Q: What surface does this minibinder cover? The target is an Fe-S cluster protein from Candidatus Magasanikbacteria.

Target: MYKNMQDVDIEQMYKEAILELNRNPLNKKVLPYFSFELFSSNPSCGDECTIQVQLDRDGNIGDIGHQSKGCAISQAAISLITEEVKNQNIQDVKKITKEKMLELLGIPITHTRLKCALLGWSILQKFPE

Starting binder: MTLYIVVEFRELAENLYEFTVRYREPDDDDDGEMLFELRLFGTREEVLRQLERVLENIEEEAQ

The two are predicted to dock like this:
């Protein structure tokens, strides 16, 4: 089975973006101060991520930073999801679906890579209200 | 099932507290467990209010 030429070009574009996000991540930084910090890890595979969030008085995410260790998919996904939620209200963050996270990555994700793709998203689901 | 929650509550300065909650959840897709650690800061009253919210959310998800 094969893909048409446009589908191949689009998928290659997303793969190149994932590689670029591993070289130049978004929001990969330590915040000098933060409203809260949330860490998660999967001991069975060694992936881990810390997200720090600075909220303004209205509950909007004014700044966000992350430090993470994991595969290329998880690194790109964390960059993408933290950029997606920047400047949004914290109450809207939990409305982001698994499907939206996978859409941001833009390539097919195998079952074995799904945990990598969703690590950052799962942390967002645990943000304090 | 039994959920173990570790809470650290530490005074950093007069009326400034650090609150840390550590807990594990089963992974929905396999037999593994995910570790979560939330850390936040505030006055005693602010921290205790957030602890109450965190515990309520954990209990709701465990049902």
């Amino acid at each position: 089975m094969y893909k048409n030429m446009q589908d191949v070009d689009i998928e290659q574009m997303y793969k190149e973006a994932i590689l670029e996000l591993n070289r130049n991540p978004l929001n990969k930084k330590v915040l000098p101060y933060f409203s809260f910090e949330l860490f998660s890890s999967n001991p069975s595979c060694g992936d881990e991520c810390t997200i720090q969030v600075q909220l303004d008085r209205d509950g909007n995410i004014g700044d966000i930073g992350h430090q993470s260790k994991g595969c290329a998919i998880s690194q790109a996904a964390i960059s993408l999801i933290t950029e997606e939620v920047k400047n949004q209200n914290i109450q809207d963050v939990k409305k982001i679906t698994k499907e939206k996270m996978l859409e941001l990555l833009g390539i097919p994700i195998t079952h074995t890579r799904l945990k990598c793709a969703l690590l950052g998203w799962s942390i967002l689901q645990k943000f304090p209200e | 099932m039994t959920l173990y929650i570790v809470v650290e509550f530490r005074e950093l300065a007069e009326n400034l507290y650090e609150f840390t909650v550590r807990y594990r959840e089963p992974d929905d897709d396999d037999d593994g467990e995910m570790l979560f650690e939330l850390r936040l800061f505030g006055t005693r009253e602010e921290v205790l209010r957030q602890l109450e919210r965190v515990l309520e959310n954990i209990e709701e998800e465990a049902q």

A: It covers an exposed strand, which pairs with the binder's third strand, and a neighboring helix bearing target Lys115 and Lys126. All structures and binding effects here are computed, not measured.

Q: Aspartate 28 to phenylalanine changes a loop residue without steady contacts; leucine 35 to proline changes one whose backbone bonds to target Ser40 and Ser41. Does this mutant lose affinity?

A: No, it gains predicted affinity and becomes the working design. Phe28 lies against target Leu114, Lys115 and Leu118; Pro35 loses the Ser41 bond but meets target Pro43. Burying nonpolar surface at either site may help.

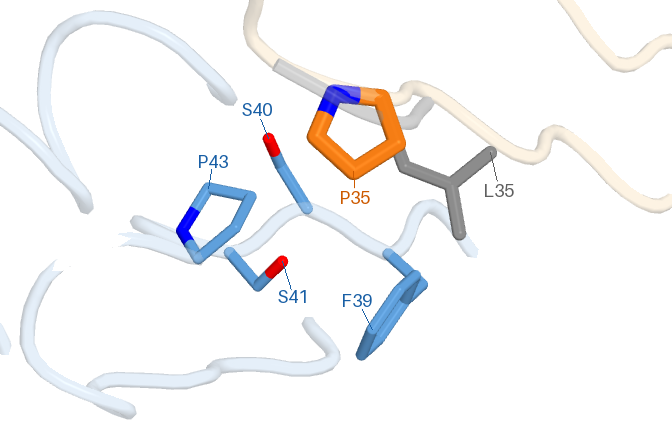
Leucine 35 to proline near target Ser40, Ser41 and Pro43, with the old side chain gray, the new orange and target residues blue. Only one of the repeated predictions is pictured each time, with dashes for its possible hydrogen bonds; the text follows the consensus of the predictions, so the two can differ.

Q: Tyr23 grazes target Lys126, and Asp29 pairs with target Lys115. Would tyrosine 23 to asparagine with aspartate 29 to glycine hurt the grip?

A: Yes, predicted binding weakens sharply, with no reliable pose. Losing the ring or loosening the loop could be responsible.

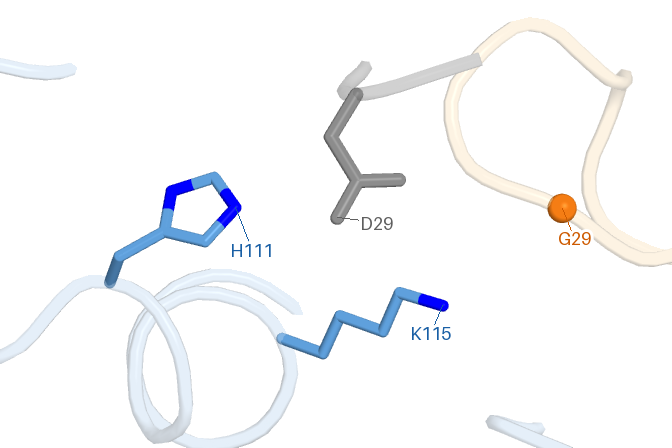
Aspartate 29 to glycine, overlaid on the earlier pose, near target His111 and Lys115.

Q: Asp31 pairs with target Lys115; Glu37 lies along target Phe39. Do aspartate 31 to phenylalanine and glutamate 37 to lysine leave affinity intact?

A: No, predicted affinity drops. Lys37 keeps the strand contacts and Phe31 touches target Ser44 and Lys115, but two salt bridges to that lysine disappear, a plausible cause.

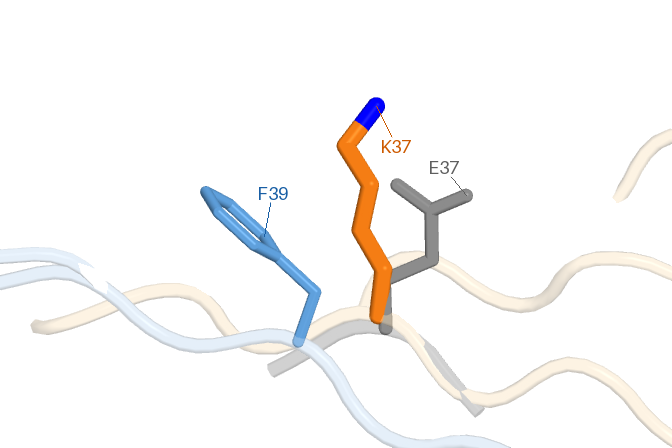
Glutamate 37 to lysine beside target Phe39.

Q: Take tyrosine 23 to arginine, near target Lys126, with phenylalanine 28 to lysine, on target Leu114 and Leu118. Better, worse or equivalent?

A: A far worse predicted binder, with no dependable placement. Added positive charges probably suit this lysine-rich surface poorly.

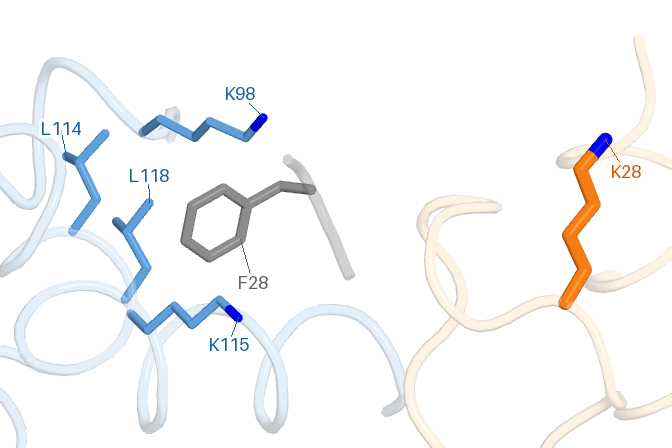
Phenylalanine 28 to lysine, overlaid on the earlier pose, near target Leu114, Lys115 and Leu118.

Q: Binder Phe36 touches target Ser40 and Lys126; binder Leu38 touches target Phe36, Leu38 and Pro128. Do phenylalanine 36 to asparagine and leucine 38 to tyrosine cost affinity?

A: Yes, the predicted loss is large, and no convincing complex emerges. The pair likely disrupts the interface's hydrophobic center.

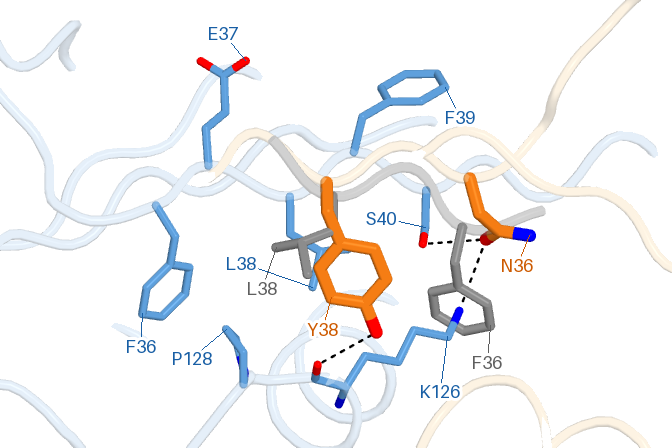
Phenylalanine 36 to asparagine and leucine 38 to tyrosine near target Phe36, Leu38 and Lys126.

Q: Binder Glu25 and Arg39 form salt bridges with target Lys126 and Glu37, respectively. Would glutamate 25 to glutamine with arginine 39 to glutamine weaken binding?

A: Yes, severely in the prediction, which leaves the pose uncertain. Removing both charge pairs may explain it.

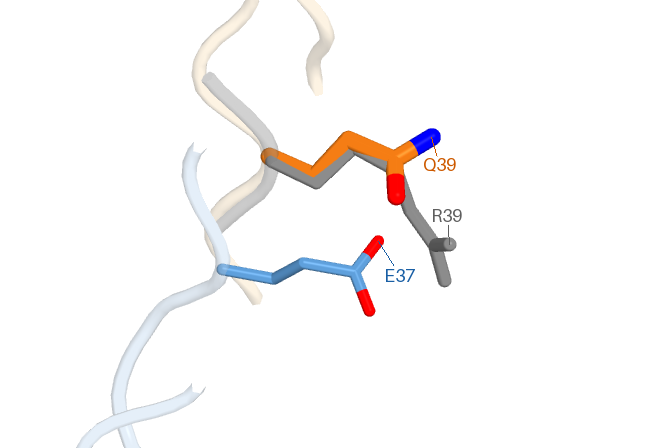
Arginine 39 to glutamine, overlaid on the earlier pose, beside target Glu37.

Q: Met34 rests on target Ser122; Gln50 skims target Pro128 and Glu129. Is affinity unchanged by methionine 34 to glutamine with glutamine 50 to asparagine?

A: No, predicted affinity increases, and both edits carry forward. Gln34 hydrogen-bonds to target Ser40 and Ser122, a plausible polar match, though Asn50, still skimming Pro128, may contribute.

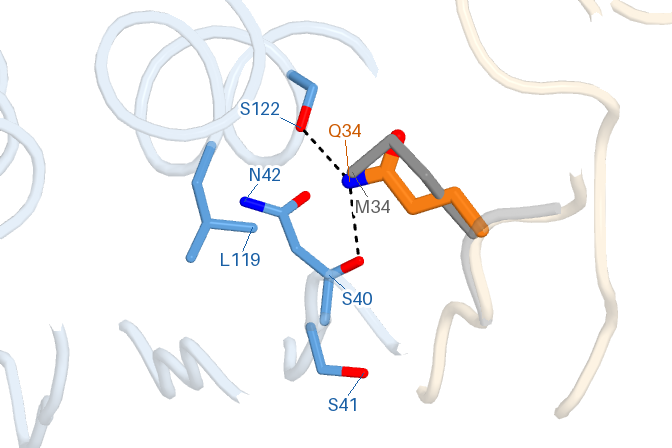
Methionine 34 to glutamine near target Ser40 and Ser122.

Q: Glutamate 25 to leucine replaces a partner of target Lys126, and phenylalanine 41 to isoleucine a light contact with target Phe34. Glutamate 56 to alanine and glutamate 60 to arginine change residues without steady contacts. Better, worse or equivalent?

A: A better predicted binder, so all four stay. Leu25 rests on target Lys126, Ile41 on target Phe34, and binder Asn57 and Glu61 gain contacts. No single edit can take the credit.

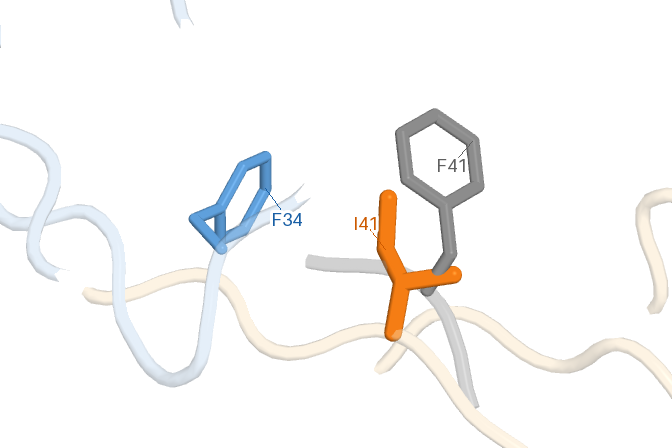
Phenylalanine 41 to isoleucine beside target Phe34, with the old binder overlaid on the new pose.

Q: Val6 has no steady target contact; Leu40 touches target Phe36. Does valine 6 to phenylalanine with leucine 40 to serine lose affinity?

A: No, predicted affinity is preserved, though neither is kept. Ser40 adds a bond to target Ser35's backbone, perhaps offsetting contacts lost elsewhere.

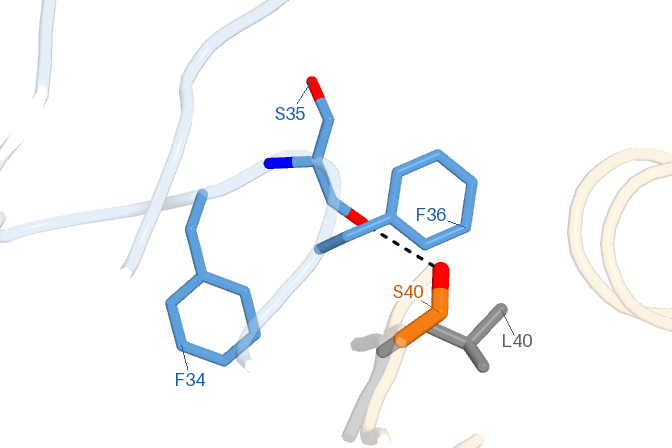
Leucine 40 to serine near target Ser35 and Phe36.

Q: Leucine 25 to glutamate, phenylalanine 28 to aspartate, glutamine 34 to methionine and proline 35 to leucine restore starting residues at contacts with target Lys126, Leu118, Ser122 and Pro43. Would that hurt the grip?

A: Yes, modelled binding weakens greatly. The salt bridge to target Lys126 and backbone bond to target Ser41 return, apparently too little to replace Phe28's packing and Gln34's hydrogen bonds.

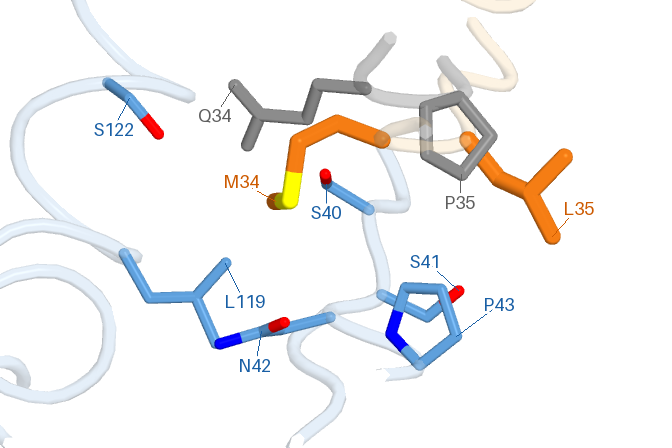
Glutamine 34 to methionine and proline 35 to leucine near target Ser40, Pro43 and Ser122.

Q: Tyr23 brushes target Lys126, Asp27 and Phe28 engage target Lys115, and Val54 touches target Phe36 and Pro128. Does affinity survive tyrosine 23 to phenylalanine, aspartate 27 to proline, phenylalanine 28 to isoleucine and valine 54 to phenylalanine?

A: No, predicted affinity falls steeply. Ile28 sits on target Lys98 and Trp121 instead of the leucines, Pro27 makes no salt bridge, and Phe54 misses target Phe36. Any of these could matter.

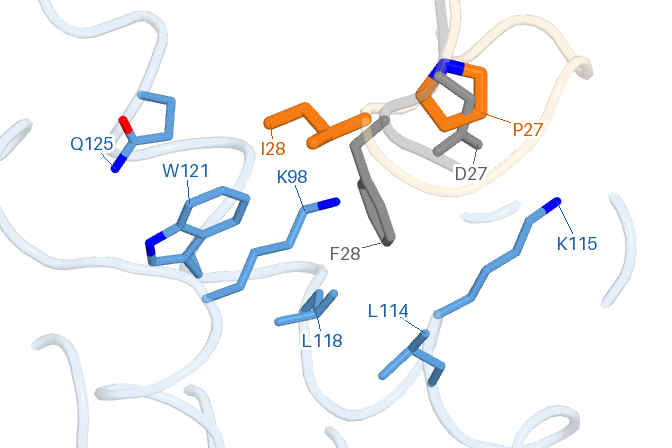
Phenylalanine 28 to isoleucine and aspartate 27 to proline near target Lys98, Lys115 and Trp121.

Q: Gly32 has no steady partner; Leu40 touches target Phe36. How does glycine 32 to glutamate with leucine 40 to tyrosine compare?

A: It is predicted to bind better and becomes the working design. Glu32 bonds to target Ser44 and Lys115, Tyr40 spans target Phe36 and Pro128, and Ile41 gains a backbone bond with target Ser35. Both ends of the interface may benefit.

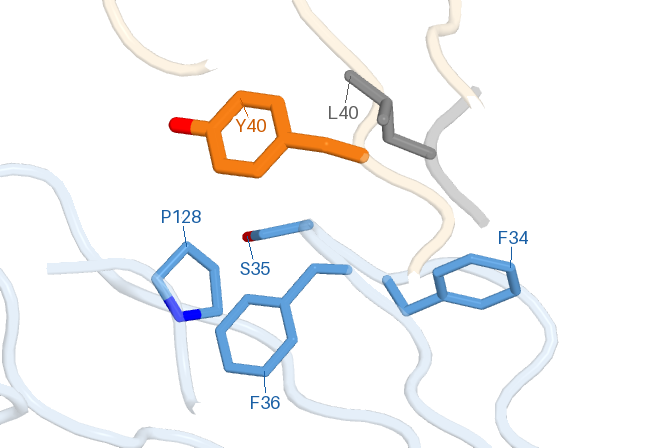
Leucine 40 to tyrosine near target Phe36 and Pro128.

Q: Phe28 covers the target's helix leucines, and Glu32 holds target Ser44 and Lys115. Do phenylalanine 28 to tyrosine and glutamate 32 to tyrosine cost affinity?

A: Yes, much predicted affinity is lost, and no pose is trustworthy. A buried hydroxyl or the missing charge could be why.

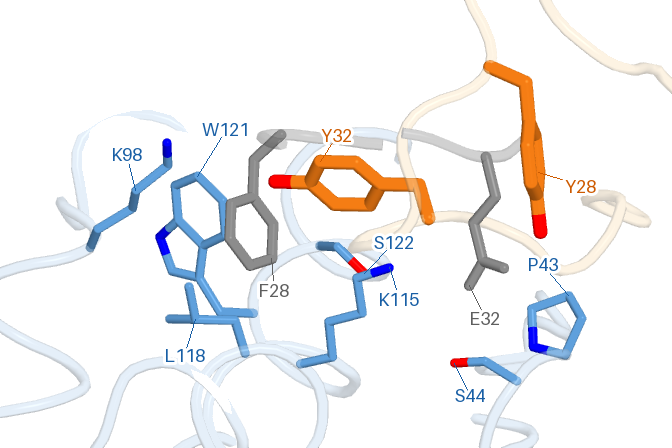
Phenylalanine 28 to tyrosine and glutamate 32 to tyrosine, overlaid on the earlier pose, near target Ser44, Lys115 and Leu118.

Q: Arg24 grazes target Pro43; binder Glu37 pairs with target Phe39. Would arginine 24 to glutamate with glutamate 37 to isoleucine hurt?

A: No, binding is expected to hold steady, and the working design stays. Glu24 finds no steady partner; Ile37 keeps the packing and backbone pairing, which apparently need no acid.

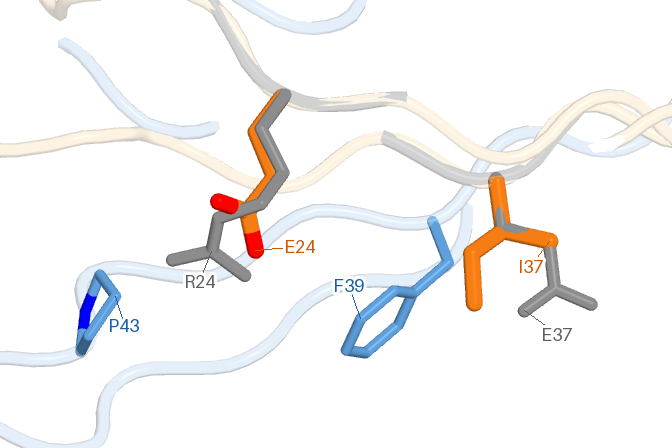
Arginine 24 to glutamate and glutamate 37 to isoleucine near target Pro43 and Phe39.

Q: Does aspartate 31 to glutamate, at target Lys115, leave affinity intact alongside glutamate 37 to isoleucine?

A: Yes, predicted affinity is intact, probably because the longer acid keeps the salt bridge. Neither edit is adopted.

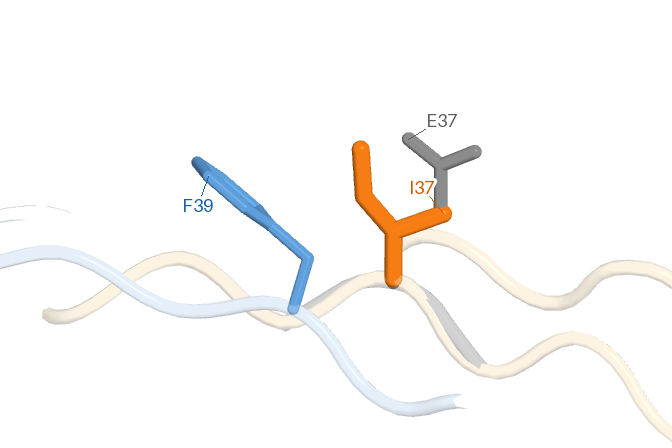
Glutamate 37 to isoleucine beside target Phe39.

Q: Consider glutamate 37 to serine, at target Phe39, with isoleucine 41 to proline, at target Phe34 and Ser35. Better, worse or equivalent?

A: A much worse predicted binder. Ser37 loses side-chain packing, and Pro41, lacking an amide hydrogen, loses the backbone bond to target Ser35. The strand pairing may fray, and loop contacts also slip.

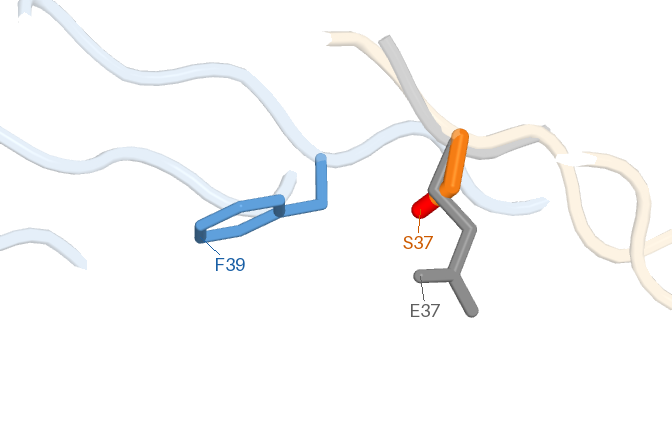
Glutamate 37 to serine beside target Phe39.

Q: Glu33 only brushes target Pro43. Does glutamate 33 to tryptophan, with glutamate 37 to isoleucine at target Phe39, lose affinity?

A: Yes, predicted affinity plunges. Trp33 lies extensively against the target helix, but Asp27 and Phe28 lose contacts there. Since Ile37 is tolerated in other mutants, tryptophan probably displaces the loop.

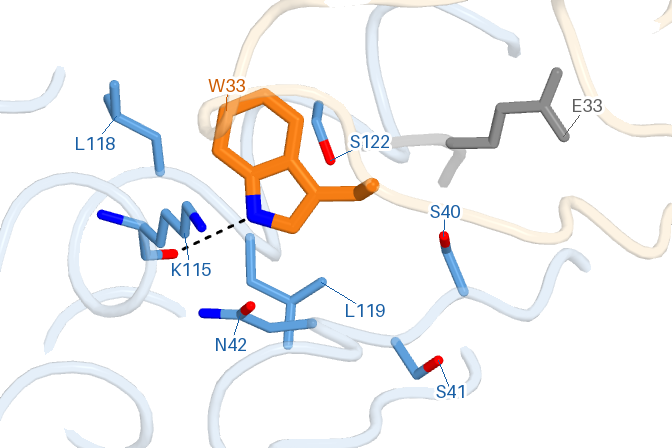
Glutamate 33 to tryptophan near target Lys115, Leu118 and Leu119, with the old binder overlaid on the new pose.

Q: Tyr4 makes no steady target contact. Would tyrosine 4 to glutamate with glutamate 37 to isoleucine hurt the grip?

A: No, modelled binding holds steady, consistent with unchanged contacts at target Phe39. Neither edit is kept.

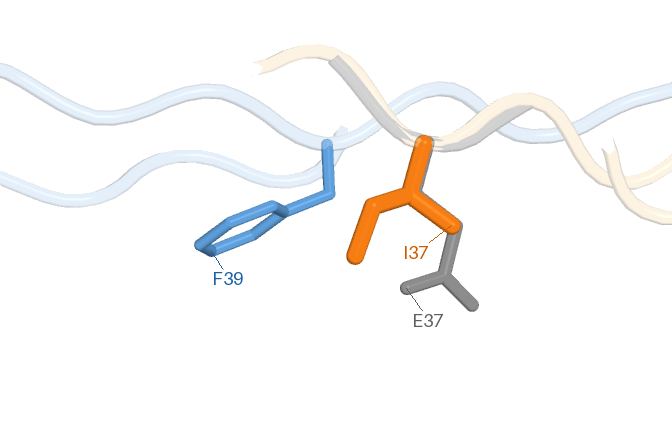
Glutamate 37 to isoleucine against target Phe39.

Q: Which design is best overall?

A: The working design that acquires Glu32 and Tyr40, predicted to bind far better than the start. It also carries Leu25, Phe28, Gln34, Pro35, Ile41, Asn50, Ala56 and Arg60.

Its sequence: MTLYIVVEFRELAENLYEFTVRYRLPDFDDDEEQPFELRYIGTREEVLRNLERVLANIEREAQ

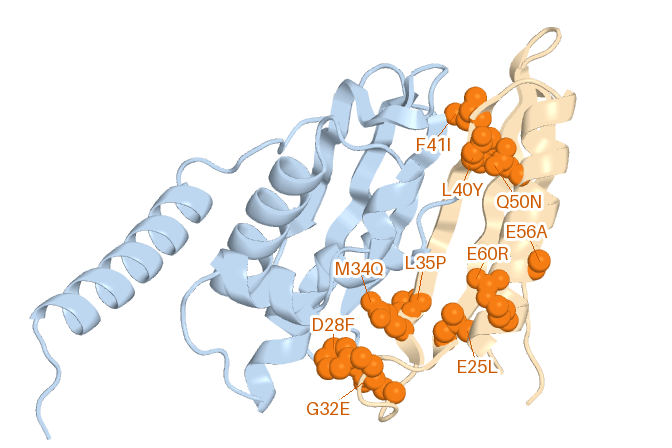
The final complex, target pale blue and binder pale orange, with side chains that differ from the start as orange spheres.

Q: What does this target want from a binder?

A: The predictions favor a paired strand carrying hydrophobic Phe36, Leu38, Tyr40 and Ile41, with Arg39 facing target Glu37, Pro35 against target Pro43 and polar Gln34 between target serines. Binder position 37 accepts glutamate or isoleucine. In the loop, they favor Phe28 on the target's helix leucines, and acids at 27, 31 and 32 around target Lys115.

They disfavor stripping those acids, replacing Phe28, adding tryptophan at 33, disturbing the hydrophobic center or placing proline at 41. Because the edits come in groups, each single-position preference remains an inference.